# Side-chain choices in a minibinder for cytochrome c

The target is cytochrome c from a Chloroflexota bacterium.

Target sequence: MRRLVFWLALLGIALAACATNNTNSLPTDYASLAPPPGILDSPDAIAQGRVLFLQDCAACHGVRGDGRGKMRATFGPPPANFTDPVLRVQRTPQYLFWRISEGGRVEPFRAQGSIMPAWKYQLSEAERWQLVAFLRTLAP

Starting binder sequence: SEEEREELAIRVLTKAMKAMNAALDHGAPPEDYRKFRRIFRLVALHEDLIEIDDLEELLDIAEAYLDAMDSQ

The two are predicted to dock like this:
């Protein structure tokens, strides 16, 4: 009985470690951000995010967000597939906002050869949250 | 040909994106990365409306910028 409980506790720790790997790469100032109230479920924000995605992101990520854009073969790390429901659970709104904001200009993505731009210089904070709102709709 | 256009468009998109990154890395004026973002959007959305000679000119613009940034 004690050995079984101890083994289950070790298994639980391993699962928690897998869950925290995604958040451990996220800087604390991004982790503490709150999206504007209601923006993530706003139909207008989702519609605006879709427009921005088609203009700035889809050449790499595909018009359906499946990572199969026409530029996909030119990257070191492949473009993310946003249609994967497992990745949606692991990628918080703050993680997506960080990735859009800093792109491949921060580690470890810079060392991996990512050419994704840092969109914080081109897109407003509201526009980046609109993109996040849209991206969340791609994995039901 | 359509294949020639698509291949050239991919080259322009790649170089324009790299030019945006180079502009940021070198602290270039905001106008520089806006220019290459416009080139990126134009080709990403409308490549089938752009003549091959114009795609080649856009490629040359992006490559010349990258060469200038690399020499600094």
């Amino acid at each position: 009985m004690r050995r079984l409980v101890f083994w289950l506790a070790l298994l639980g720790i391993a699962l928690a470690a897998c869950a925290t790997n995604n958040t451990n790469s996220l800087p604390t100032d991004y982790a503490s951000l709150a999206p504007p109230p209601g923006i993530l479920d706003s139909p207008d924000a989702i519609a605006q995010g879709r427009v921005l995605f088609l203009q700035d992101c889809a050449a790499c990520h595909g018009v359906r967000g499946d990572g199969r854009g026409k530029m996909r073969a030119t990257f070191g790390p492949p473009p993310a597939n946003f249609t994967d429901p497992v990745l949606r659970v692991q990628r918080t709104p703050q993680y997506l906002f960080w990735r859009i904001s800093e792109g491949g200009r921060v580690e470890p993505f810079r060392a991996q050869g990512s050419i994704m731009p840092a969109w914080k210089y081109q897109l407003s904070e509201a526009e980046r949250w609109q993109l996040v709102a849209f991206l969340r709709t791609l994995a039901p | 040909s359509e294949e020639e256009r698509e291949e050239l468009a991919i080259r322009v998109l790649t170089k324009a994106m790299k030019a945006m990154n180079a502009a940021l890395d070198h602290g270039a004026p905001p106008e520089d990365y806006r220019k290459f973002r416009r080139i990126f959007r134009l080709v990403a959305l409308h490549e089938d409306l752009i003549e091959i000679d114009d795609l080649e000119e856009l490629l040359d613009i992006a490559e010349a910028y990258l060469d200038a940034m690399d020499s600094q």

All structures here are computed, and each gain, loss or tie in binding is a prediction rather than a measurement.

## 1. T14I/Y33F/R34A/R41M

Binder T14 grazes target M71 and T74, while binder Y33 and, more faintly, R34 touch target Q122. Binder R41 hydrogen-bonds to target Q55 and forms a salt bridge with D56. What happens when all four become less polar?

Prediction: The combination is computed to be unfavorable, and the starting design remains the current lead. No reliable binding arrangement emerges. Losing R41's polar bonds may matter, but the edits cannot be separated.

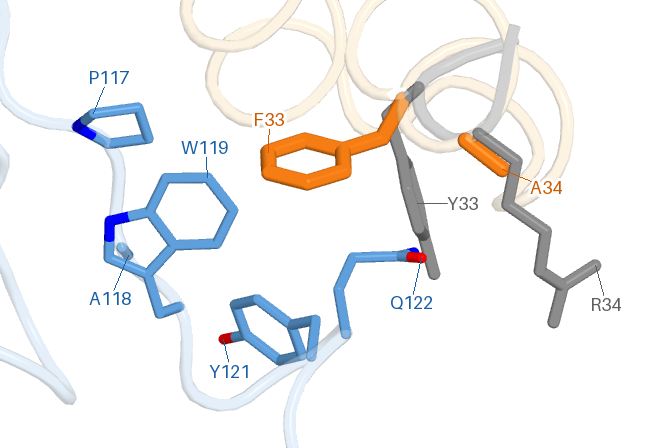
Y33F and R34A near target W119, Y121 and Q122, with old side chains gray, new ones orange and target residues blue. The close-ups each come from a single predicted structure, whose polar contacts are dashed; the text counts only contacts that most of the models share.

## 2. L24I

L24, on the binder's first helix, rests against target Y121. Does it matter where this side chain branches?

Prediction: Computed binding goes up, and L24I is carried forward. I24 meets the same tyrosine. Branching nearer the backbone may fit the ring better, although the contacts alone do not explain the gain.

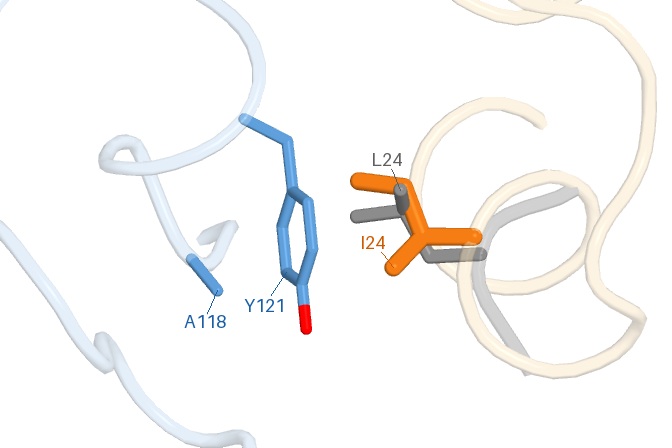
L24I beside target A118 and Y121.

## 3. R37K

R37, on the binder's second helix, forms a salt bridge with target D56 and lies against W119 and Q122. Can lysine do the same job?

Prediction: The edit is predicted to be deleterious. K37 keeps the W119 contact and hydrogen-bonds to Q122, but the salt bridge disappears, as do contacts of binder M17 with target C60 and binder F40 with target A59. Arginine's longer reach and broad charged tip probably suit D56 better.

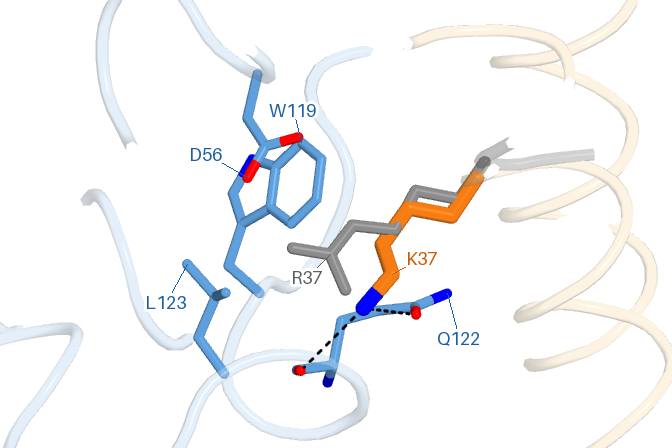
R37K with target D56, W119, Q122 and L123.

## 4. F40L

Binder F40 sits against target D56, A59 and M71. How does a smaller, nonaromatic side chain fare here?

Prediction: Predicted binding is reduced. L40 only brushes D56, and binder L13 loses target K70. Binder M20 gains contact with target P117 and W119, apparently without compensating. Leucine may fill this space less well than a flat ring.

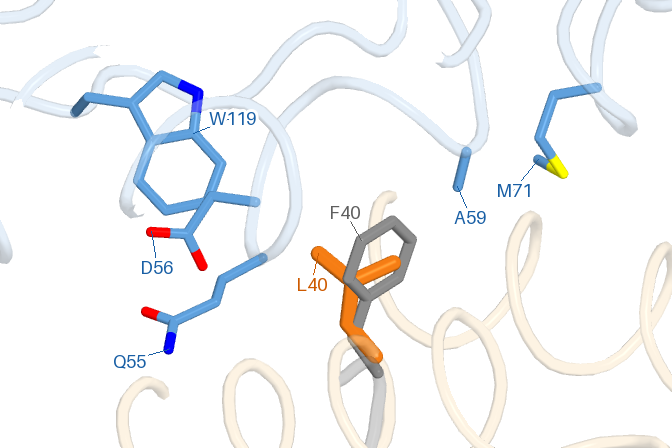
F40L among target Q55, D56, A59 and M71.

## 5. N21L

Binder N21 touches target R105 and hydrogen-bonds to the backbone of I115, in a loop. What follows from a nonpolar residue of similar size?

Prediction: Computed binding goes down sharply. L21 touches I115 but cannot hydrogen-bond through its side chain. Binder K18 also loses I115, and binder D25 loses its salt bridge to target R110. The asparagine likely holds this stretch of helix in register with the loop.

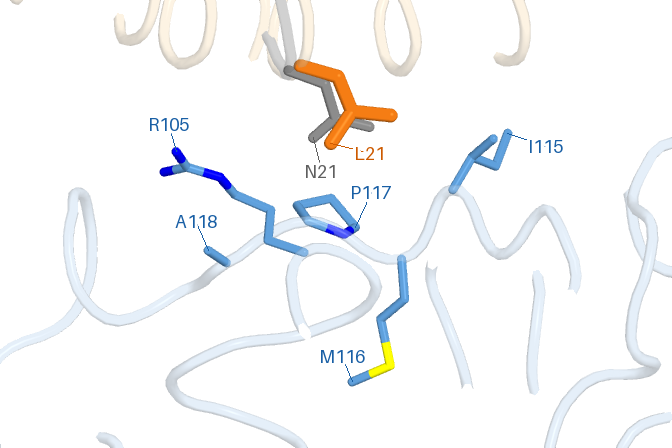
N21L near target R105 and I115 through A118.

## 6. T14L/M20N/N21E/R37T

Binder T14 lightly contacts target M71, T74 and I115, and binder M20 skims P117 and Q122. Binder N21 bonds to the target's I115 backbone, and R37 pairs with target D56. How does this set compare?

Prediction: It is disfavored by the calculation. L14 meets M71, N20 grazes Q122, and T37 hydrogen-bonds to Q122. Binder E21 and E6 form salt bridges with target R105 and K70, respectively. These gains may not repay the lost I115 and D56 bonds, though no single edit can be blamed.

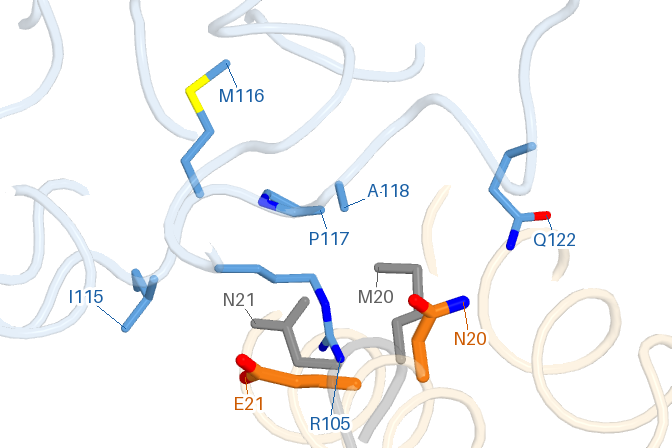
N21E and M20N with target R105, I115, P117 and Q122.

## 7. Y33F

In the current lead, binder Y33 lies against target Y121 and Q122. What is its hydroxyl worth?

Prediction: The edit is predicted to be neutral and is not kept. F33 contacts P117, W119 and Q122. Binder I24 gains target A118, while binder R37 loses its close fit against Q122. The hydroxyl seems dispensable here, with contacts traded about evenly.

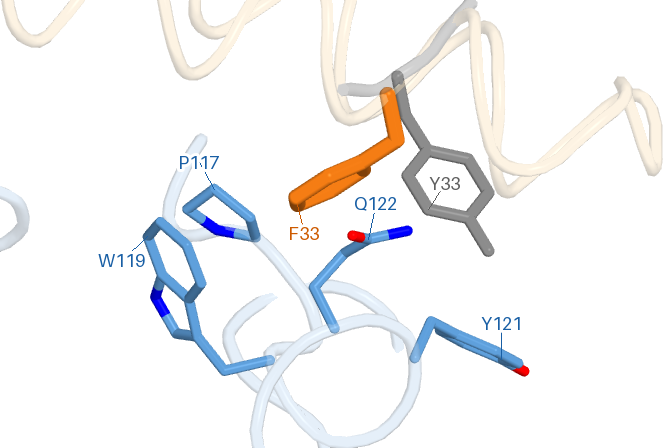
Y33F beside target P117, W119, Y121 and Q122.

## 8. L45F

Binder L45 makes only glancing contact with target L54 and Q55. What does a larger side chain bring?

Prediction: Predicted binding is reduced. F45 does press against both residues, so the contacts leave the loss unexplained. More contact need not mean a better fit.

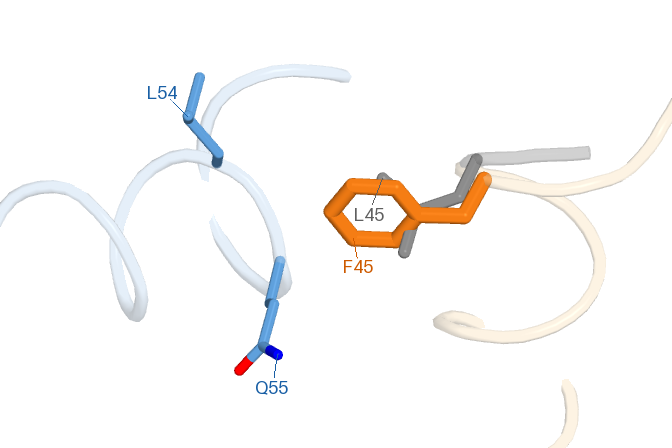
L45F next to target L54 and Q55.

## 9. M20Q

Binder M20 just reaches target P117 and Q122. How does an amide of similar length compare?

Prediction: The edit is predicted to be beneficial, and M20Q joins L24I in the current lead. Q20 hydrogen-bonds to Q122. A loose nonpolar contact has become a specific polar one, which plausibly accounts for the gain.

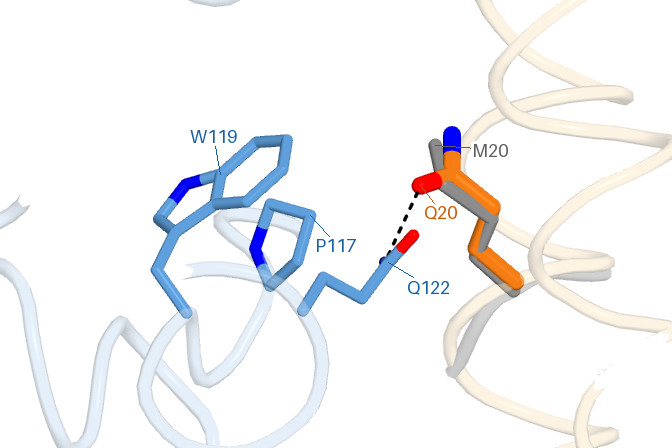
M20Q with target P117, W119 and Q122.

## 10. L13F/K18G/Q20M/A44L

Binder L13 contacts target K70 and M71, and binder K18 contacts I115. Binder Q20 bonds to target Q122, while binder A44 grazes A59 and K70. What is the effect of changing them together?

Prediction: The mutant is strongly disfavored by the calculation, and its placement on the target is uncertain. Reversing M20Q presumably costs something. Added bulk at 13 and 44, or a helix-loosening glycine at 18, could also contribute.

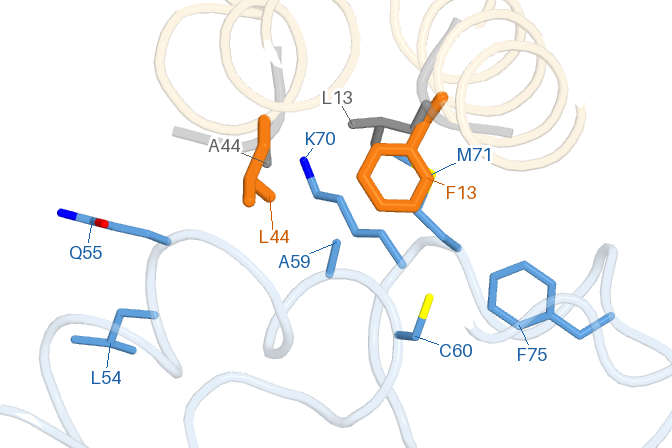
L13F and A44L near target A59, K70, M71 and F75.

## 11. R34M/R37L/A44K/L45V

All four sites lie on the binder's second helix. R34 brushes target Q122, R37 engages target D56 and W119, A44 skims target A59 and K70, and L45 meets target Q55. Where does this combination land?

Prediction: Computed binding falls steeply, with no dependable model of the complex. Leucine cannot replace the D56 salt bridge, and K44 might repel target K70, but neither effect is isolated.

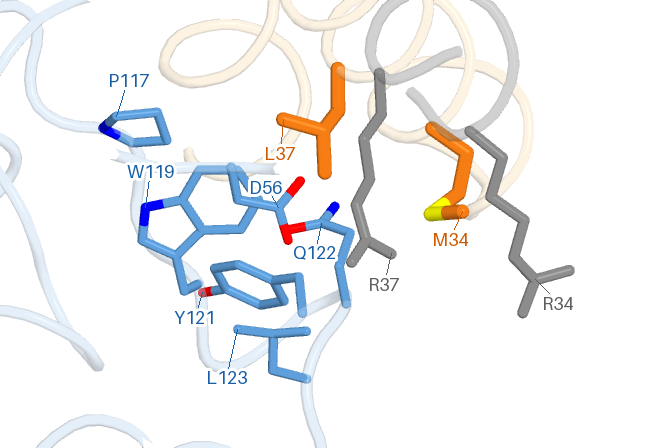
R37L and R34M with target D56, W119, Y121 and Q122.

## 12. A44M

Binder A44 is in slight contact with target A59 and K70. What happens when it alone grows?

Prediction: The edit is computed to be highly unfavorable, even though M44 lies against target A58 and A59. Room may be limited beside this target helix. That would also fit the mutants carrying leucine or lysine here, though they had other edits.

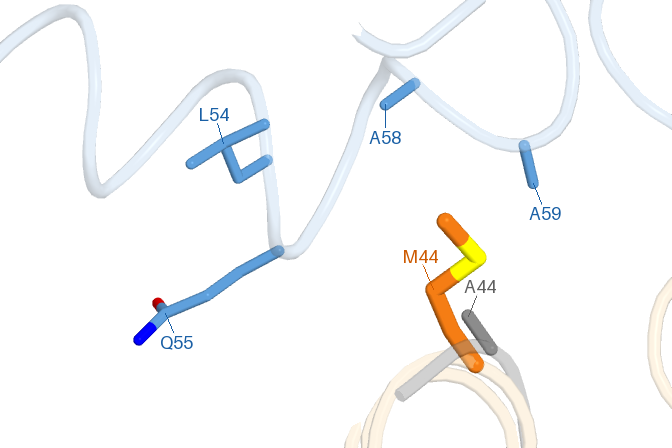
A44M beside target Q55, A58 and A59.

## 13. M17F

Binder M17 nestles against target C60, I115 and P117. How does an aromatic ring suit this nonpolar patch?

Prediction: Predicted binding is reduced. F17 keeps those partners and adds W119, so the contacts offer no clear reason. A rigid ring may adapt less easily than methionine to the surrounding side chains of this design.

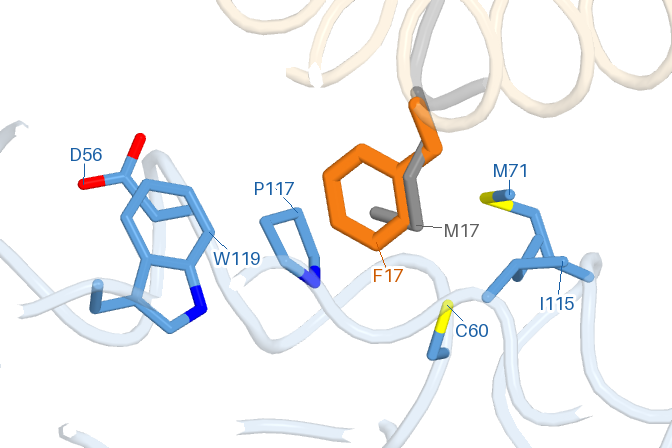
M17F among target C60, I115, P117 and W119.

## 14. R41F

Binder R41 lies along target Q55, hydrogen-bonds to it and forms a salt bridge with D56. Can a ring stand in for it?

Prediction: The edit is predicted to be severely deleterious. F41 still touches Q55 but makes neither polar bond. Binder M17, Y33 and F40 also lose interactions with target C60, Y121 and D56, respectively. R41 probably anchors the second helix, consistent with the earlier mutant containing R41M.

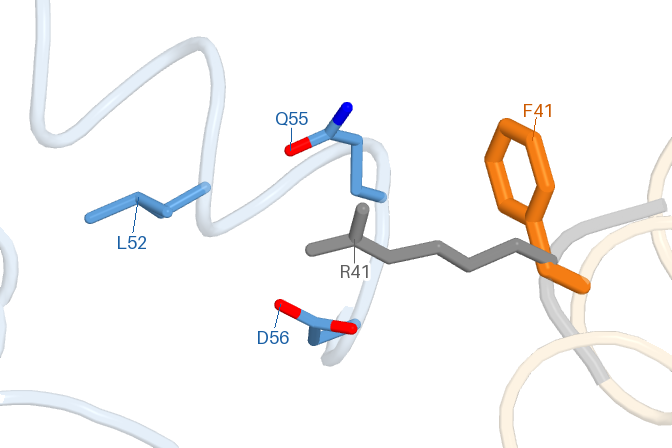
R41F with target L52, Q55 and D56.

## 15. M17F/K18Q/Y33R/F40H

Binder M17 contacts target C60, I115 and P117, and binder K18 contacts I115. Binder Y33 now bonds to the target's Y121 backbone and touches Q122, while binder F40 meets D56, A59 and M71. How do these edits work together?

Prediction: Predicted binding is improved, and all four enter the current lead. F17 contacts M71, I115, P117 and W119. R33 keeps the Y121 bond, lies against Y121 and Q122, and adds a hydrogen bond from its own backbone to Q122. Q18 and H40 touch the target only lightly.

Since M17F alone was computed to be unfavorable, context matters. The smaller ring at 40 might make room for F17, or the other edits might outweigh its cost. None can take sole credit.

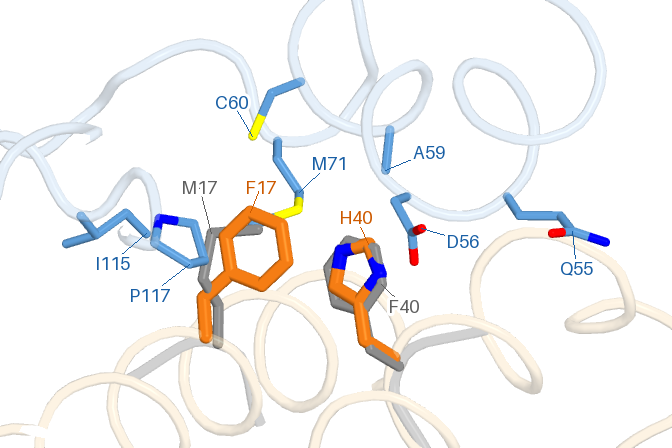
M17F and F40H near target D56, M71, I115 and P117.

## 16. F17R/N21H/I24V/L45F

Binder F17 occupies the target patch around P117 and W119, and binder N21 bonds to the I115 backbone. Binder I24 and L45 meet target Y121 and Q55, respectively. What does replacing all four do?

Prediction: Computed binding drops greatly, and no trustworthy docked structure results. A charge in the nonpolar patch and loss of the asparagine are plausible causes. L45F was also predicted to be deleterious alone, but the shares are unknown.

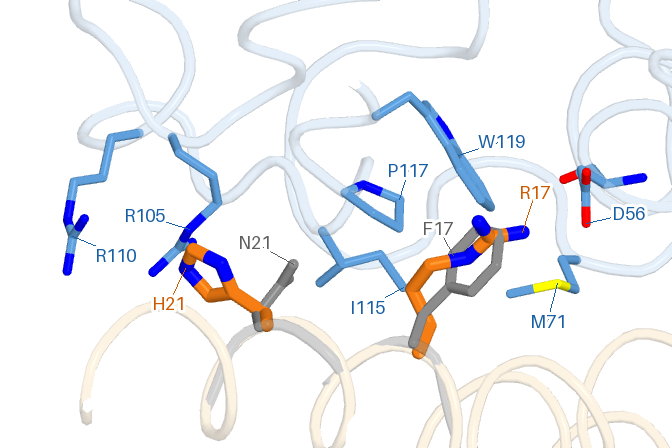
F17R and N21H, overlaid on the current lead's pose, near target R105, I115, P117 and W119.

## 17. N21D

Binder N21 lies against positively charged target R105 while bonding to the I115 backbone. What if it keeps its shape but becomes negative?

Prediction: Predicted binding is greatly reduced. D21 forms a salt bridge with R105, but the backbone bond vanishes. Binder L13, F17 and R33 lose their close fits against target K70, I115 and Y121, respectively. Asparagine's amide can donate a hydrogen bond, whereas a carboxylate cannot. Every replacement tried here likely disrupts that link to the loop.

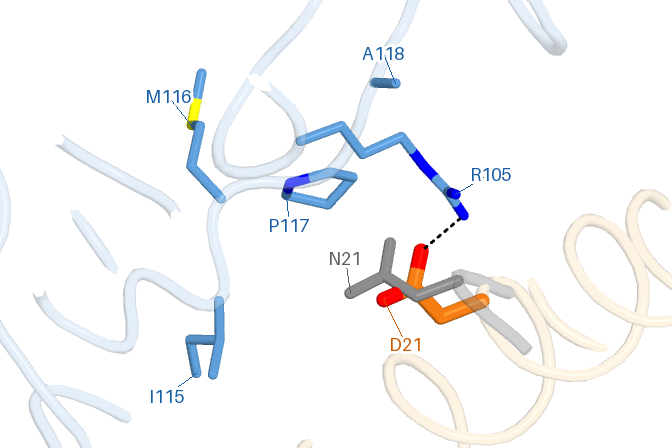
N21D with target R105 and I115 through A118.

## What the target wants from a binder

The best design is mutant 15, which carries M17F/K18Q/M20Q/L24I/Y33R/F40H. Its interface is modelled with confidence, and its predicted binding is far better than that of the starting design.

Final binder sequence: SEEEREELAIRVLTKAFQAQNAAIDHGAPPEDRRKFRRIHRLVALHEDLIEIDDLEELLDIAEAYLDAMDSQ

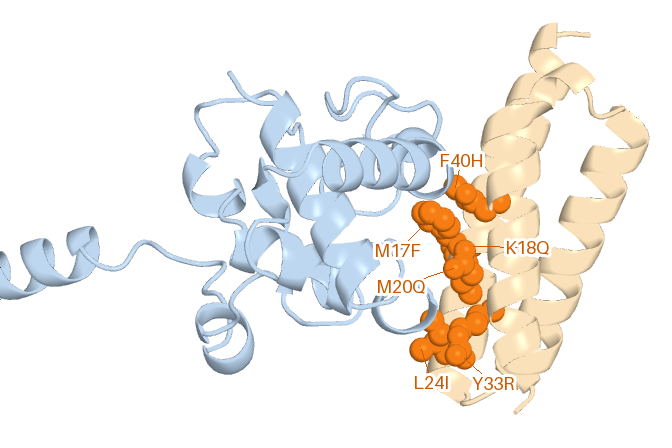
The final complex, with the target pale blue, the binder pale orange and side chains that differ from the start as orange spheres.

On the binder's first helix, the predictions favor asparagine at 21 for the target's I115 backbone, glutamine at 20 for Q122, and isoleucine at 24 for Y121. Position 17 appears to need a nonpolar side chain against target I115 and P117, with phenylalanine favored only alongside Q18, R33 and H40.

On the second helix, they favor arginines at 37 and 41 converging on target D56, and a small residue at 44. Position 33 accepts tyrosine, phenylalanine or, in the final combination, arginine near target Q122. Binder D25 keeps salt bridges to target R105 and R110, and binder I10 and E47 engage target K70, although these positions were never varied.

The predictions disfavor leucine at 40, added bulk at 44 or 45, and giving up the polar bonds of N21, R37 or R41, even in exchange for a new salt bridge.